Nanobody design against a Sel1 repeat protein from Rhodanobacteraceae

The target is a Sel1 repeat-containing protein from Rhodanobacteraceae, possibly a single domain of it. The site is mostly helical, with a hydrophobic pocket, a neighbouring stretch rich in aromatic rings, and a patch that mixes acidic and nonpolar side chains. Every structure and binding effect here is a computational prediction, with no experiment behind it.

Target sequence: MKGRDQRYKTALKLMQRGGDVAKAHALLAAAADDGDAFSIYALGTWRLHGFFLKKNLREAARLLRLAADADVAYACFDLAICYEQGEGVKKNLSHAAKYYLRAFLLGDEESAASVERIFCWYGSELNLRAISKEFVRATRLS

Starting nanobody (VHH): QVQLVESGGGLVQPGRSLRLSCAASGYRAWRYMIAWYRQAPGKQRELVASIFGGEWVQYADSVKGRFTISRDNGKNTVYLQMNSLKPEDTAVYYCNVETLDYWGQGTQVTVSS

Modelled complex:
Amino acid sequence: MKGRDQRYKTALKLMQRGGDVAKAHALLAAAADDGDAFSIYALGTWRLHGFFLKKNLREAARLLRLAADADVAYACFDLAICYEQGEGVKKNLSHAAKYYLRAFLLGDEESAASVERIFCWYGSELNLRAISKEFVRATRLS
Amino acid sequence: QVQLVESGGGLVQPGRSLRLSCAASGYRAWRYMIAWYRQAPGKQRELVASIFGGEWVQYADSVKGRFTISRDNGKNTVYLQMNSLKPEDTAVYYCNVETLDYWGQGTQVTVSS
Repeated sequence: MKGRDQRYKTALKLMQRGGDVAKAHALLAAAADDGDAFSIYALGTWRLHGFFLKKNLREAARLLRLAADADVAYACFDLAICYEQGEGVKKNLSHAAKYYLRAFLLGDEESAASVERIFCWYGSELNLRAISKEFVRATRLS
Repeated sequence: QVQLVESGGGLVQPGRSLRLSCAASGYRAWRYMIAWYRQAPGKQRELVASIFGGEWVQYADSVKGRFTISRDNGKNTVYLQMNSLKPEDTAVYYCNVETLDYWGQGTQVTVSS
């Protein structure tokens, strides 16, 4: 089980107490450099929103992809939005559908509404074969 | 489209607590930065607290230790728990989706000594 890095936990508690964002960033950056998926996800969201860091959609998408590859459900969801809206990546509704579905399968139940919406609104534009292959791959989580 | 509805304001005595709610529809709450602002009579709006991405939070110095921002994923709602209220906290409180510049209607908080 991939637990959260102590530096991630410390950064989170620091920010929850109204602490120094630069110290929280230094902790997250160190943990992310060591491959901590939750810290990578956190830095991805900071780049997406321009929180403390300069907003950078391309870097956000890169970091979200790394965290999504490590099965961070929220990273899959945020990356799906990036593909749906063309934020930091080329717009791709099939990739968006794939990542919404993966987020749902990883336990983000709120993604079910986004899966339903994208199929209902854009179904004729989706590469259903590619999405089906990803669904089979994702359900082999072992 | 994004719609924000604030509630939970009221008149309270100093030292008491209130919990404000910002109910969101038409968007995915954890995707955006949600902030509480307040505006006292004759003053400019000031940031009170913000939350985004998981549980990353930020507070104004004047409310640190007394106010807590949180969210409820199941209800797509962001909360502001305001403890140890002071007369200086009297203001209209607004929630806002900072990246989209969407604002709620505001809820009045009055702390009467």

Numbering runs sequentially along each chain and follows no antibody scheme. In the starting model, the binder's CDR2 loop places Trp56 in the pocket formed by target Tyr8, Ala11, Leu12, Met15, Leu28, Ala42 and Trp46. Binder Phe52 lies against target Thr45, Trp46, His49 and Phe51. In CDR1, Trp30 rests on target Tyr74, Phe77 and Glu110, while binder Arg31 forms a salt bridge with target Glu87. This design is the current lead until a trial beats it.

1. Arg28 to Leu, Arg31 to Gln, Glu55 to Thr and Tyr59 to Leu give a variant predicted to bind far more weakly than the start. Besides its salt bridge, binder Arg31 lies along target Leu48 and Ile81, and the shorter, neutral glutamine cannot keep the charge pairing. That may contribute, but the variant cannot be placed reliably on the target, and any of the four changes could be involved.

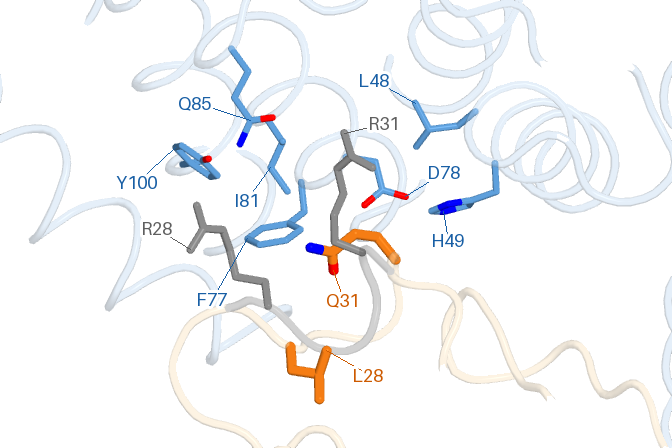
Arg31 to Gln and Arg28 to Leu are laid onto the earlier pose near target Leu48, His49 and Ile81, with old side chains gray, new ones orange and target residues blue. The close-ups each come from a single predicted structure, whose polar contacts are dashed; the description keeps to bonds found in a majority of the models.

2. With Glu55 to Thr and Trp56 to Glu, the modelled interaction gets much weaker. No dependable binding position emerges. A large indole ring suits the nonpolar pocket around target Leu12, Met15 and Trp46, whereas glutamate would fill less of it and bury a charge, making position 56 the likelier cause.

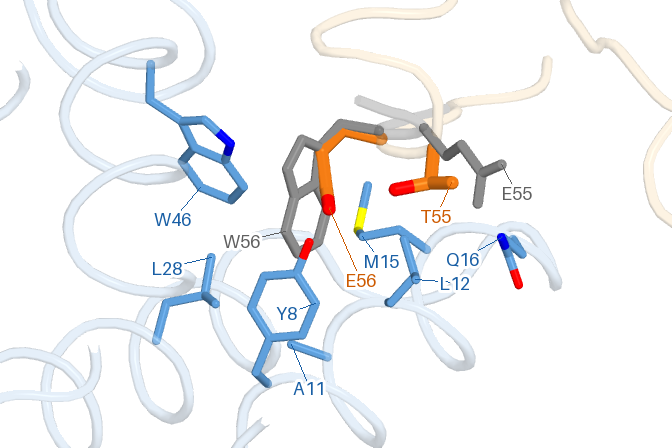
Trp56 to Glu and Glu55 to Thr are overlaid on the earlier pose beside target Leu12, Met15, Gln16 and Trp46.

3. Changing Arg31 to Pro and Glu55 to Phe scores far below the current lead. Binder Arg31 hydrogen bonds to target His49 through its backbone, so proline could distort that geometry as well as remove the salt bridge. Phenylalanine also adds bulk beside target Leu12. The variant's placement is too uncertain to check either idea.

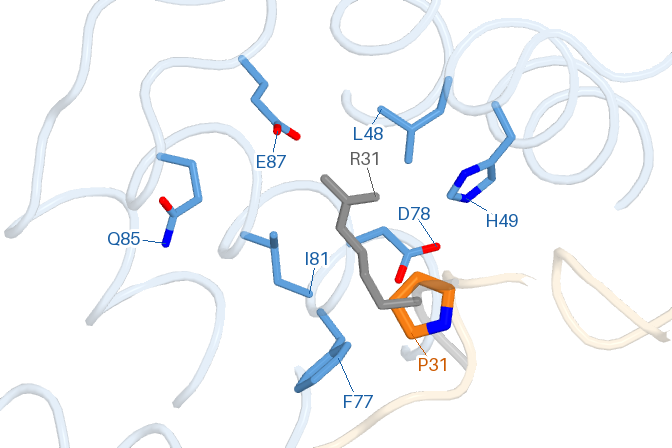
Arg31 to Pro is shown with target Leu48, His49, Ile81 and Glu87.

4. Arg28 to Ile and Glu55 to Gly are predicted to stabilize the complex, and both are carried forward. Binder Arg28 sits close to target Arg117, while isoleucine makes no steady contact, which suggests relief of charge repulsion. Binder Gly55 trades packing against target Leu12 for a backbone hydrogen bond to target Gln16. CDR1 contacts also shift: Ala29, Tyr32 and Met33 gain target Phe77, Ile81 and His49 respectively, and binder Trp30 loses target Phe77 and Glu110. Either change could carry the benefit.

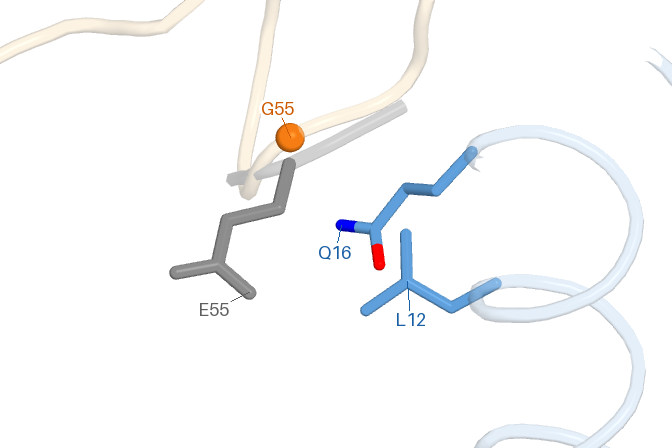
Glu55 to Gly appears next to target Leu12 and Gln16.

5. For Trp30 to Lys with Gly53 to Arg, the predicted effect is negative. Binder Lys30 leaves target Tyr74 for Phe77 and Glu110 and pairs with target Asp108. Binder Arg53 takes over target Tyr74 and forms salt bridges with Asp78 and Asp108. These look favorable, but binder Tyr27, Ala29 and Tyr32 all lose packing, which may outweigh them. Neither change is kept.

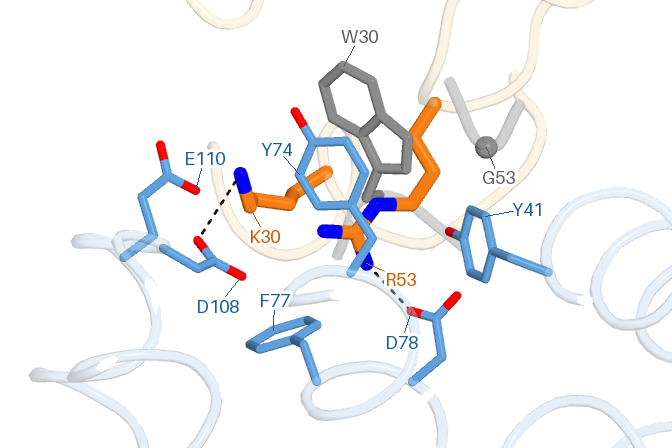
Trp30 to Lys and Gly53 to Arg are drawn among target Tyr74, Phe77, Asp78, Asp108 and Glu110.

6. Trp30 to Lys, this time with Val57 to Ala, is predicted to bind more tightly, and the variant becomes the current lead. Where tryptophan rests on target Tyr74, lysine lies against target Phe77 and pairs with both Asp108 and Glu110. A hydrocarbon chain with a positive tip plausibly suits this mixed surface. Binder Ala57 keeps valine's contact with target Gln16, and binder Arg31 gains a salt bridge to target Asp78. Given trial 5, the outcome with lysine evidently depends on what accompanies it.

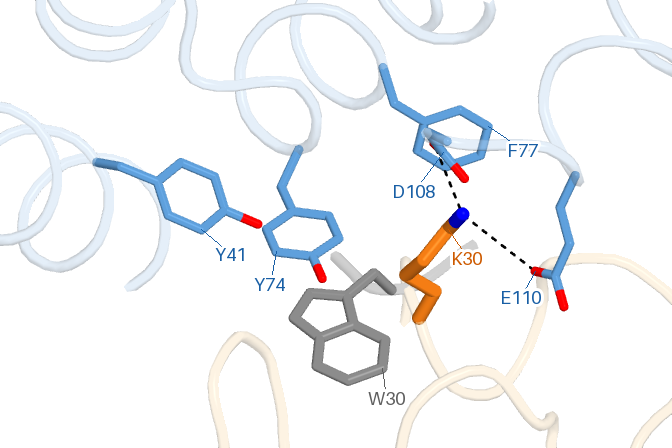
Trp30 to Lys is seen with target Tyr74, Phe77, Asp108 and Glu110.

7. Gly26 to Glu, Tyr27 to Arg, Trp56 to Tyr and Tyr59 to Ser are predicted to destabilize the complex severely. The model finds no convincing arrangement. Several contacts are at risk together: binder Tyr27 on target Phe77 and Ile81, binder Trp56 in the pocket, and the hydrogen bond from binder Tyr59 to the backbone of target Gln16. The new glutamate might also repel target Glu110.

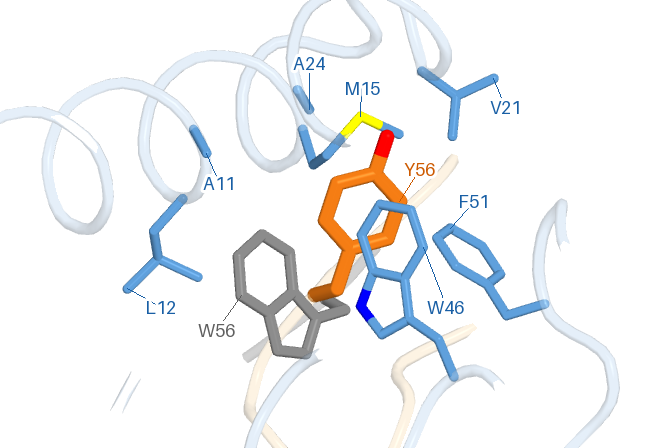
Trp56 to Tyr is superimposed on the earlier pose near target Leu12, Met15, Trp46 and Phe51.

8. Trp56 to Tyr and Ala57 to Tyr make the modelled interaction far weaker. The binder's position is unreliable, so any explanation is tentative. Tyrosine at 56 would bring a smaller ring and a polar hydroxyl into the greasy pocket, while at 57 it may crowd target Gln16, which alanine already touches.

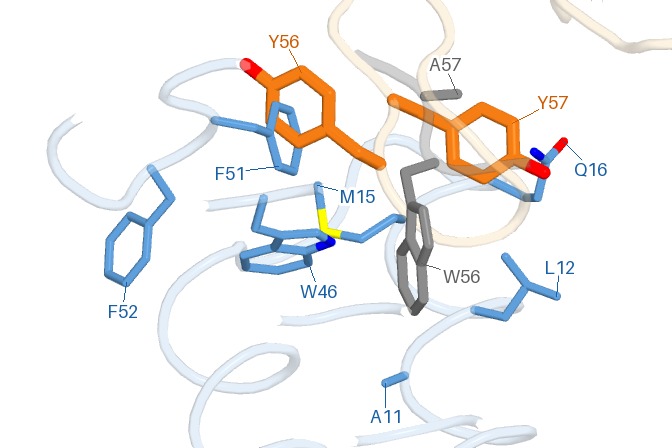
Trp56 to Tyr and Ala57 to Tyr are laid onto the earlier pose beside target Met15, Gln16 and Trp46.

9. The variant with Tyr27 to Phe, Arg31 to Ser, Tyr32 to Phe and Trp56 to Glu scores far below the current lead. It docks differently, with binder Glu56 making no stable contact. Binder Ser31 moves to target Tyr41 and Thr45, without arginine's salt bridges. Both new phenylalanines find packing, 27 around target Phe77 and 32 on target Thr45 and His49, but this apparently cannot replace what is lost.

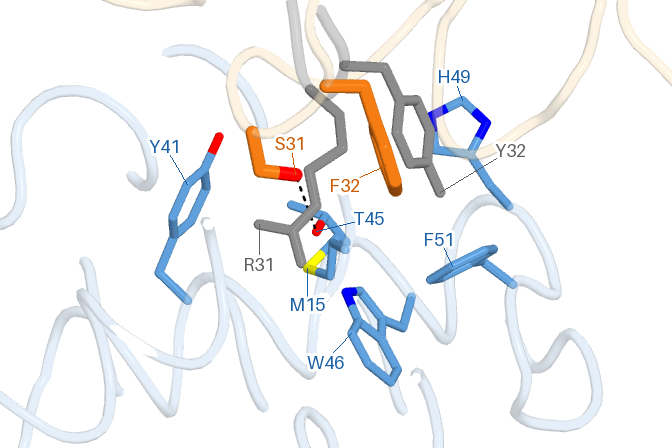
Arg31 to Ser and Tyr32 to Phe are shown near target Tyr41, Thr45 and His49, with the old binder laid onto the new pose.

10. Arg31 to Asn, Tyr32 to Leu, Phe52 to Val and Tyr59 to Gln have a strongly negative predicted effect. Binder Asn31 keeps the backbone bond to target His49 but loses the salt bridges. Binder Val52 still meets target His49 and Phe51 but falls short of Thr45 and Trp46, and binder Gln59 lacks the bond to target Gln16. Position 32 only grazes the target either way. The losses probably add up.

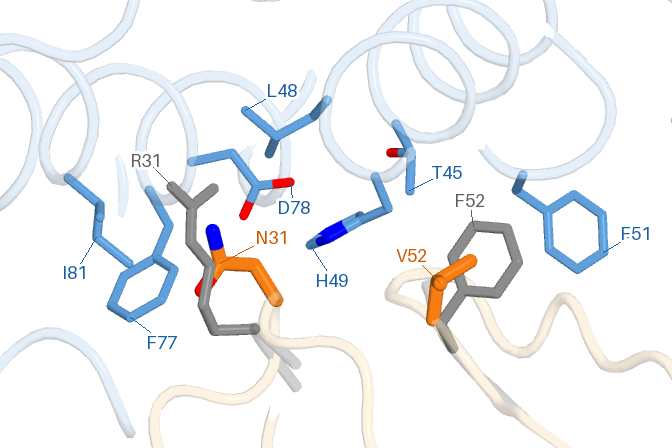
Arg31 to Asn and Phe52 to Val appear with target Thr45, His49, Phe51 and Asp78.

11. After Arg31 to Gly and Phe52 to Leu, the nanobody is predicted to bind more weakly. Glycine makes backbone hydrogen bonds to target His49 and Asp78, but has no side chain for packing or salt bridges. Leucine retains phenylalanine's contacts except target Trp46. The drop is smaller than in trial 10, perhaps because more of the interface survives.

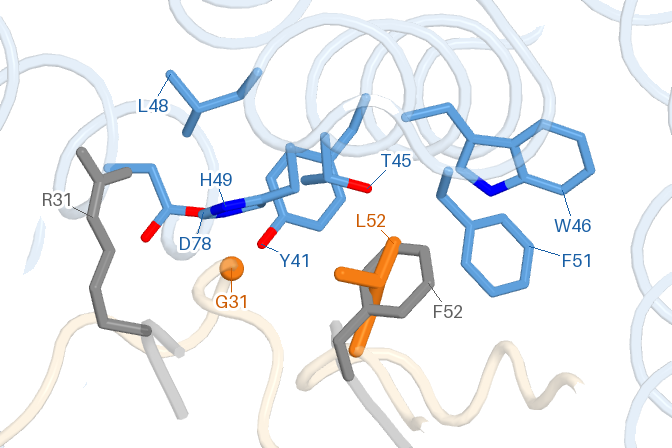
Arg31 to Gly and Phe52 to Leu are drawn with target Thr45, Trp46, His49 and Asp78.

12. Arg31 to Gly with Trp56 to Phe is predicted to destabilize the complex greatly. No trustworthy pose remains. One possible reading is that removing the arginine's contacts while shrinking the ring in the pocket loosens both binder loops at once.

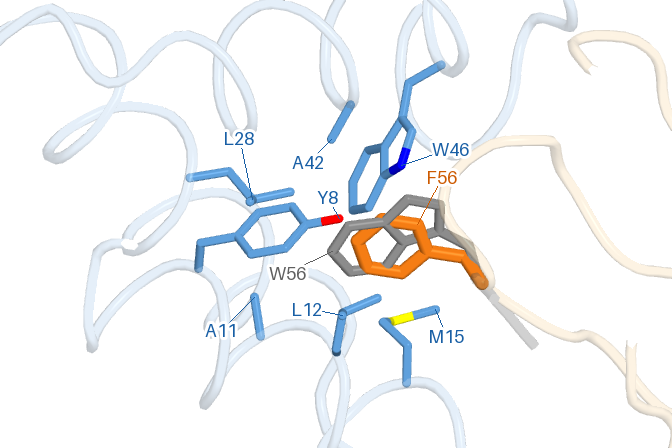
Trp56 to Phe is shown among target Tyr8, Leu12, Met15 and Trp46.

13. Met33 to Pro, Phe52 to Leu, Gly53 to Arg and Gln58 to Lys make the modelled interaction stronger, and all four enter the current lead. Binder Pro33 sits against target His49 and Phe51, where methionine only brushes His49. Binder Leu52 holds those same rings but gives up target Thr45 and Trp46. Binder Arg53 adds packing on target Tyr74 and a salt bridge to Asp78, and binder Lys58 extends the contact on target Phe51 to target Phe52. Binder Leu52 and Arg53 each appeared in a losing trial, so the combination seems to matter, perhaps because proline compensates for the smaller leucine.

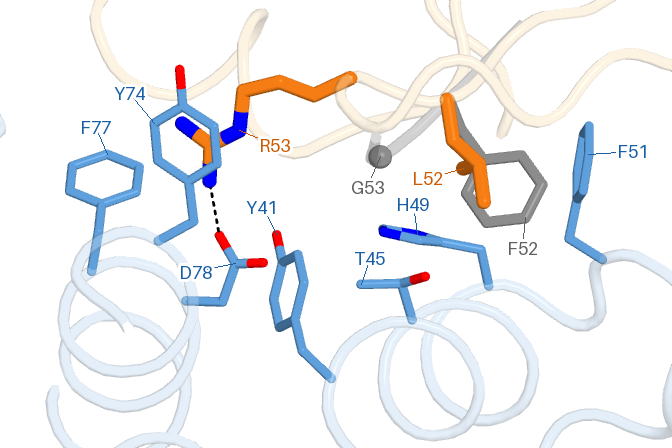
Phe52 to Leu and Gly53 to Arg are seen beside target His49, Phe51, Tyr74 and Asp78.

14. Arg31 to Thr and Lys58 to Met leave predicted binding about the same, so the current lead stays. Threonine loses the salt bridge to target Glu87, yet keeps the backbone bond to target His49 and the packing on Ile81, and its side chain hydrogen bonds to His49 and Asp78. Methionine retains target Phe51 and Phe52 and adds Val21. Positive charge therefore seems dispensable at these positions when other contacts replace it.

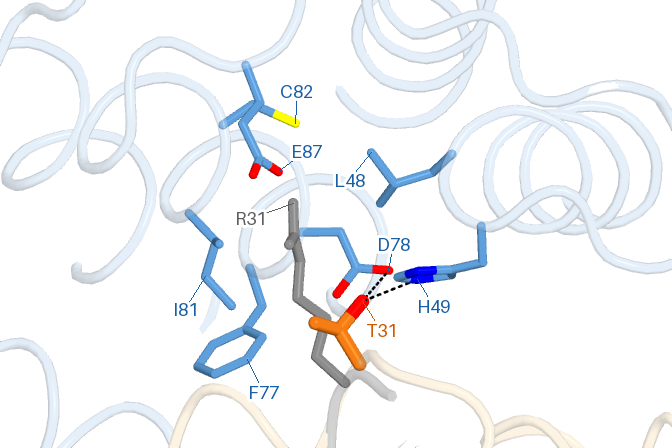
Arg31 to Thr appears with target His49, Asp78, Ile81 and Glu87.

15. The combination of Ile28 to Val, Tyr32 to Ser, Ser50 to Arg and Gly55 to Tyr scores roughly level with the current lead and is not kept. Binder Val28 hardly reaches target Ile81, and binder Ser32 loses target His49. Binder Arg50 swaps packing on target Phe51 for a hydrogen bond to the His49 backbone, while position 55 only skims the surface before and after. Gains and losses may simply cancel.

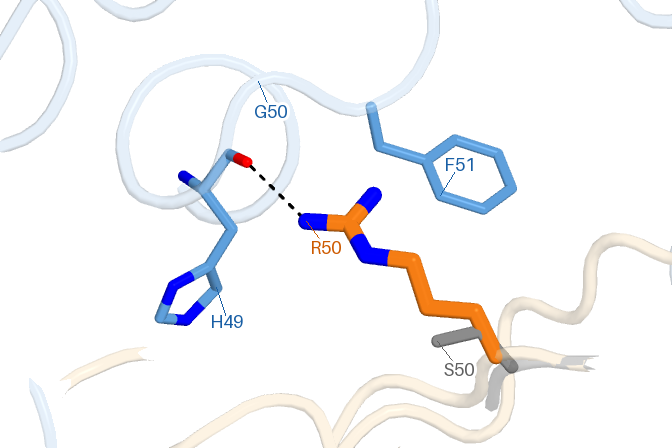
Ser50 to Arg is drawn next to target His49, Gly50 and Phe51.

16. For Lys30 to Leu and Trp56 to Phe, the predicted effect is about neutral, and neither is carried forward. Leucine rests on target Phe77 and Glu110 without lysine's salt bridges, while binder Arg53 switches from target Asp78 to Asp108. Phenylalanine keeps the pocket contacts, losing only nearby target Phe51. The contrast with trial 12 suggests that the smaller ring is tolerated when the surrounding interface gives enough support.

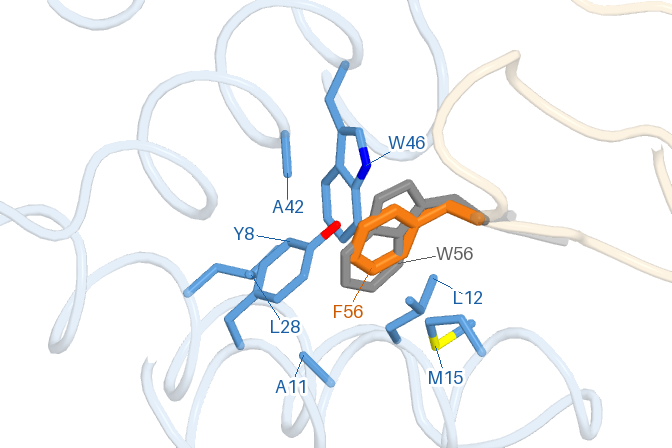
Trp56 to Phe is seen with target Ala11, Leu12, Met15, Ala42 and Trp46.

17. With Tyr27 to Leu, Tyr32 to Trp, Leu52 to Ser and Glu98 to Thr, the nanobody is predicted to bind much more weakly. It has no well-defined placement. Small, polar serine would cover target His49 and Phe51 poorly, although altering the binder rings that touch target Phe77 and His49 could also hurt. Binder Glu98, in CDR3, has little contact to lose.

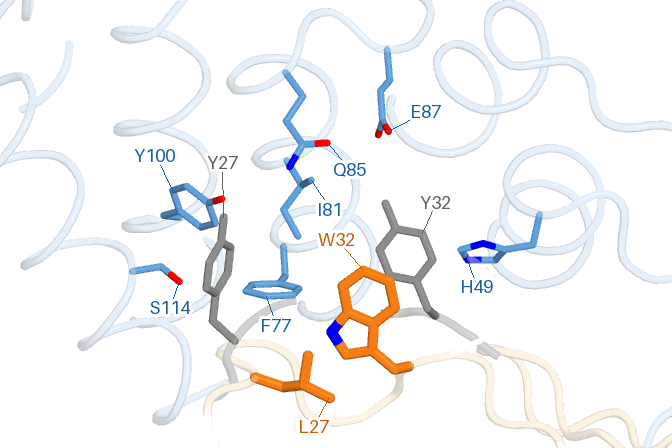
Tyr27 to Leu and Tyr32 to Trp are overlaid on the earlier pose near target His49, Phe77 and Ile81.

18. Leu52 to Arg with Tyr59 to Ile scores far below the current lead. The modelled pose is too doubtful to read new contacts from. Arginine would put a charge where leucine covers target His49 and Phe51, and isoleucine lacks the hydroxyl to bond with the backbone of target Gln16. Either or both may explain the drop.

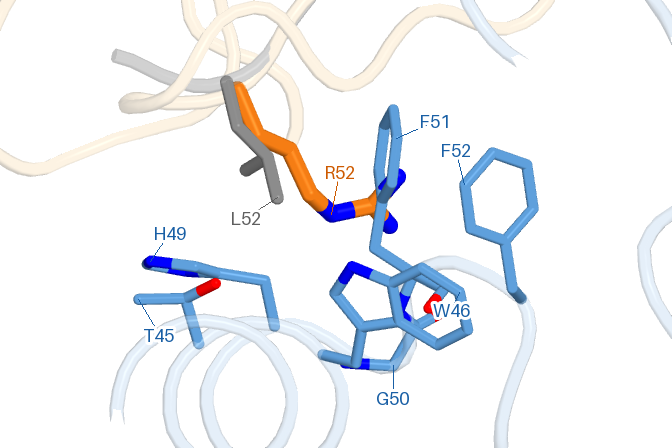
Leu52 to Arg is laid onto the earlier pose beside target Thr45, Trp46, His49 and Phe51.

The best design overall comes from trial 13. It carries Arg28 to Ile, Trp30 to Lys, Met33 to Pro, Phe52 to Leu, Gly53 to Arg, Glu55 to Gly, Val57 to Ala and Gln58 to Lys. It is predicted to bind far more tightly than the start, and its interface is modelled with confidence.

Final sequence: QVQLVESGGGLVQPGRSLRLSCAASGYIAKRYPIAWYRQAPGKQRELVASILRGGWAKYADSVKGRFTISRDNGKNTVYLQMNSLKPEDTAVYYCNVETLDYWGQGTQVTVSS

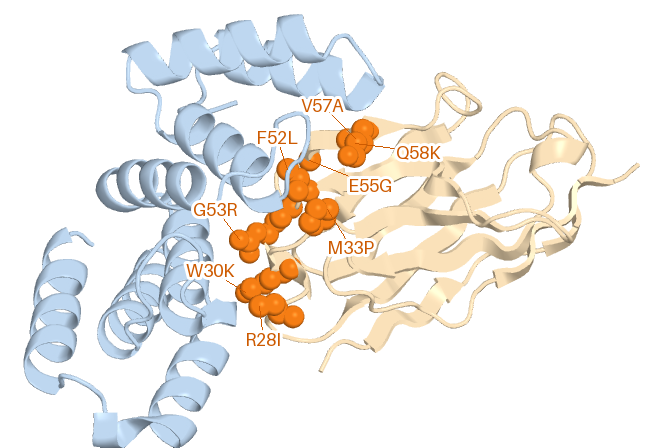
The whole final complex is shown with the target pale blue, the binder pale orange and side chains that differ from the start as orange spheres.

Every trial combines changes, so preferences at single positions remain inferences. The predictions favor an interface carried by CDR1 and CDR2, with a nonpolar aromatic ring at binder position 56: tryptophan, or phenylalanine if well supported. They favor hydrophobic cover for target His49 and Phe51, from leucine or phenylalanine at binder 52, joined in the best design by proline at 33 and a long side chain at 58. They also favor keeping binder Tyr59 for its hydrogen bond to the target backbone.

Toward target Asp78, Asp108 and Glu110, the best design presents Lys30 and Arg53, which offer both packing and positive charge, although added salt bridges alone do not guarantee a predicted gain. Binder position 31 fares best with arginine or threonine, which touch target Ile81 while making polar contacts. The predictions argue against glutamate or tyrosine at 56, small or charged residues at 52, and a positive charge facing target Arg117, and against stripping contacts from both loops at once.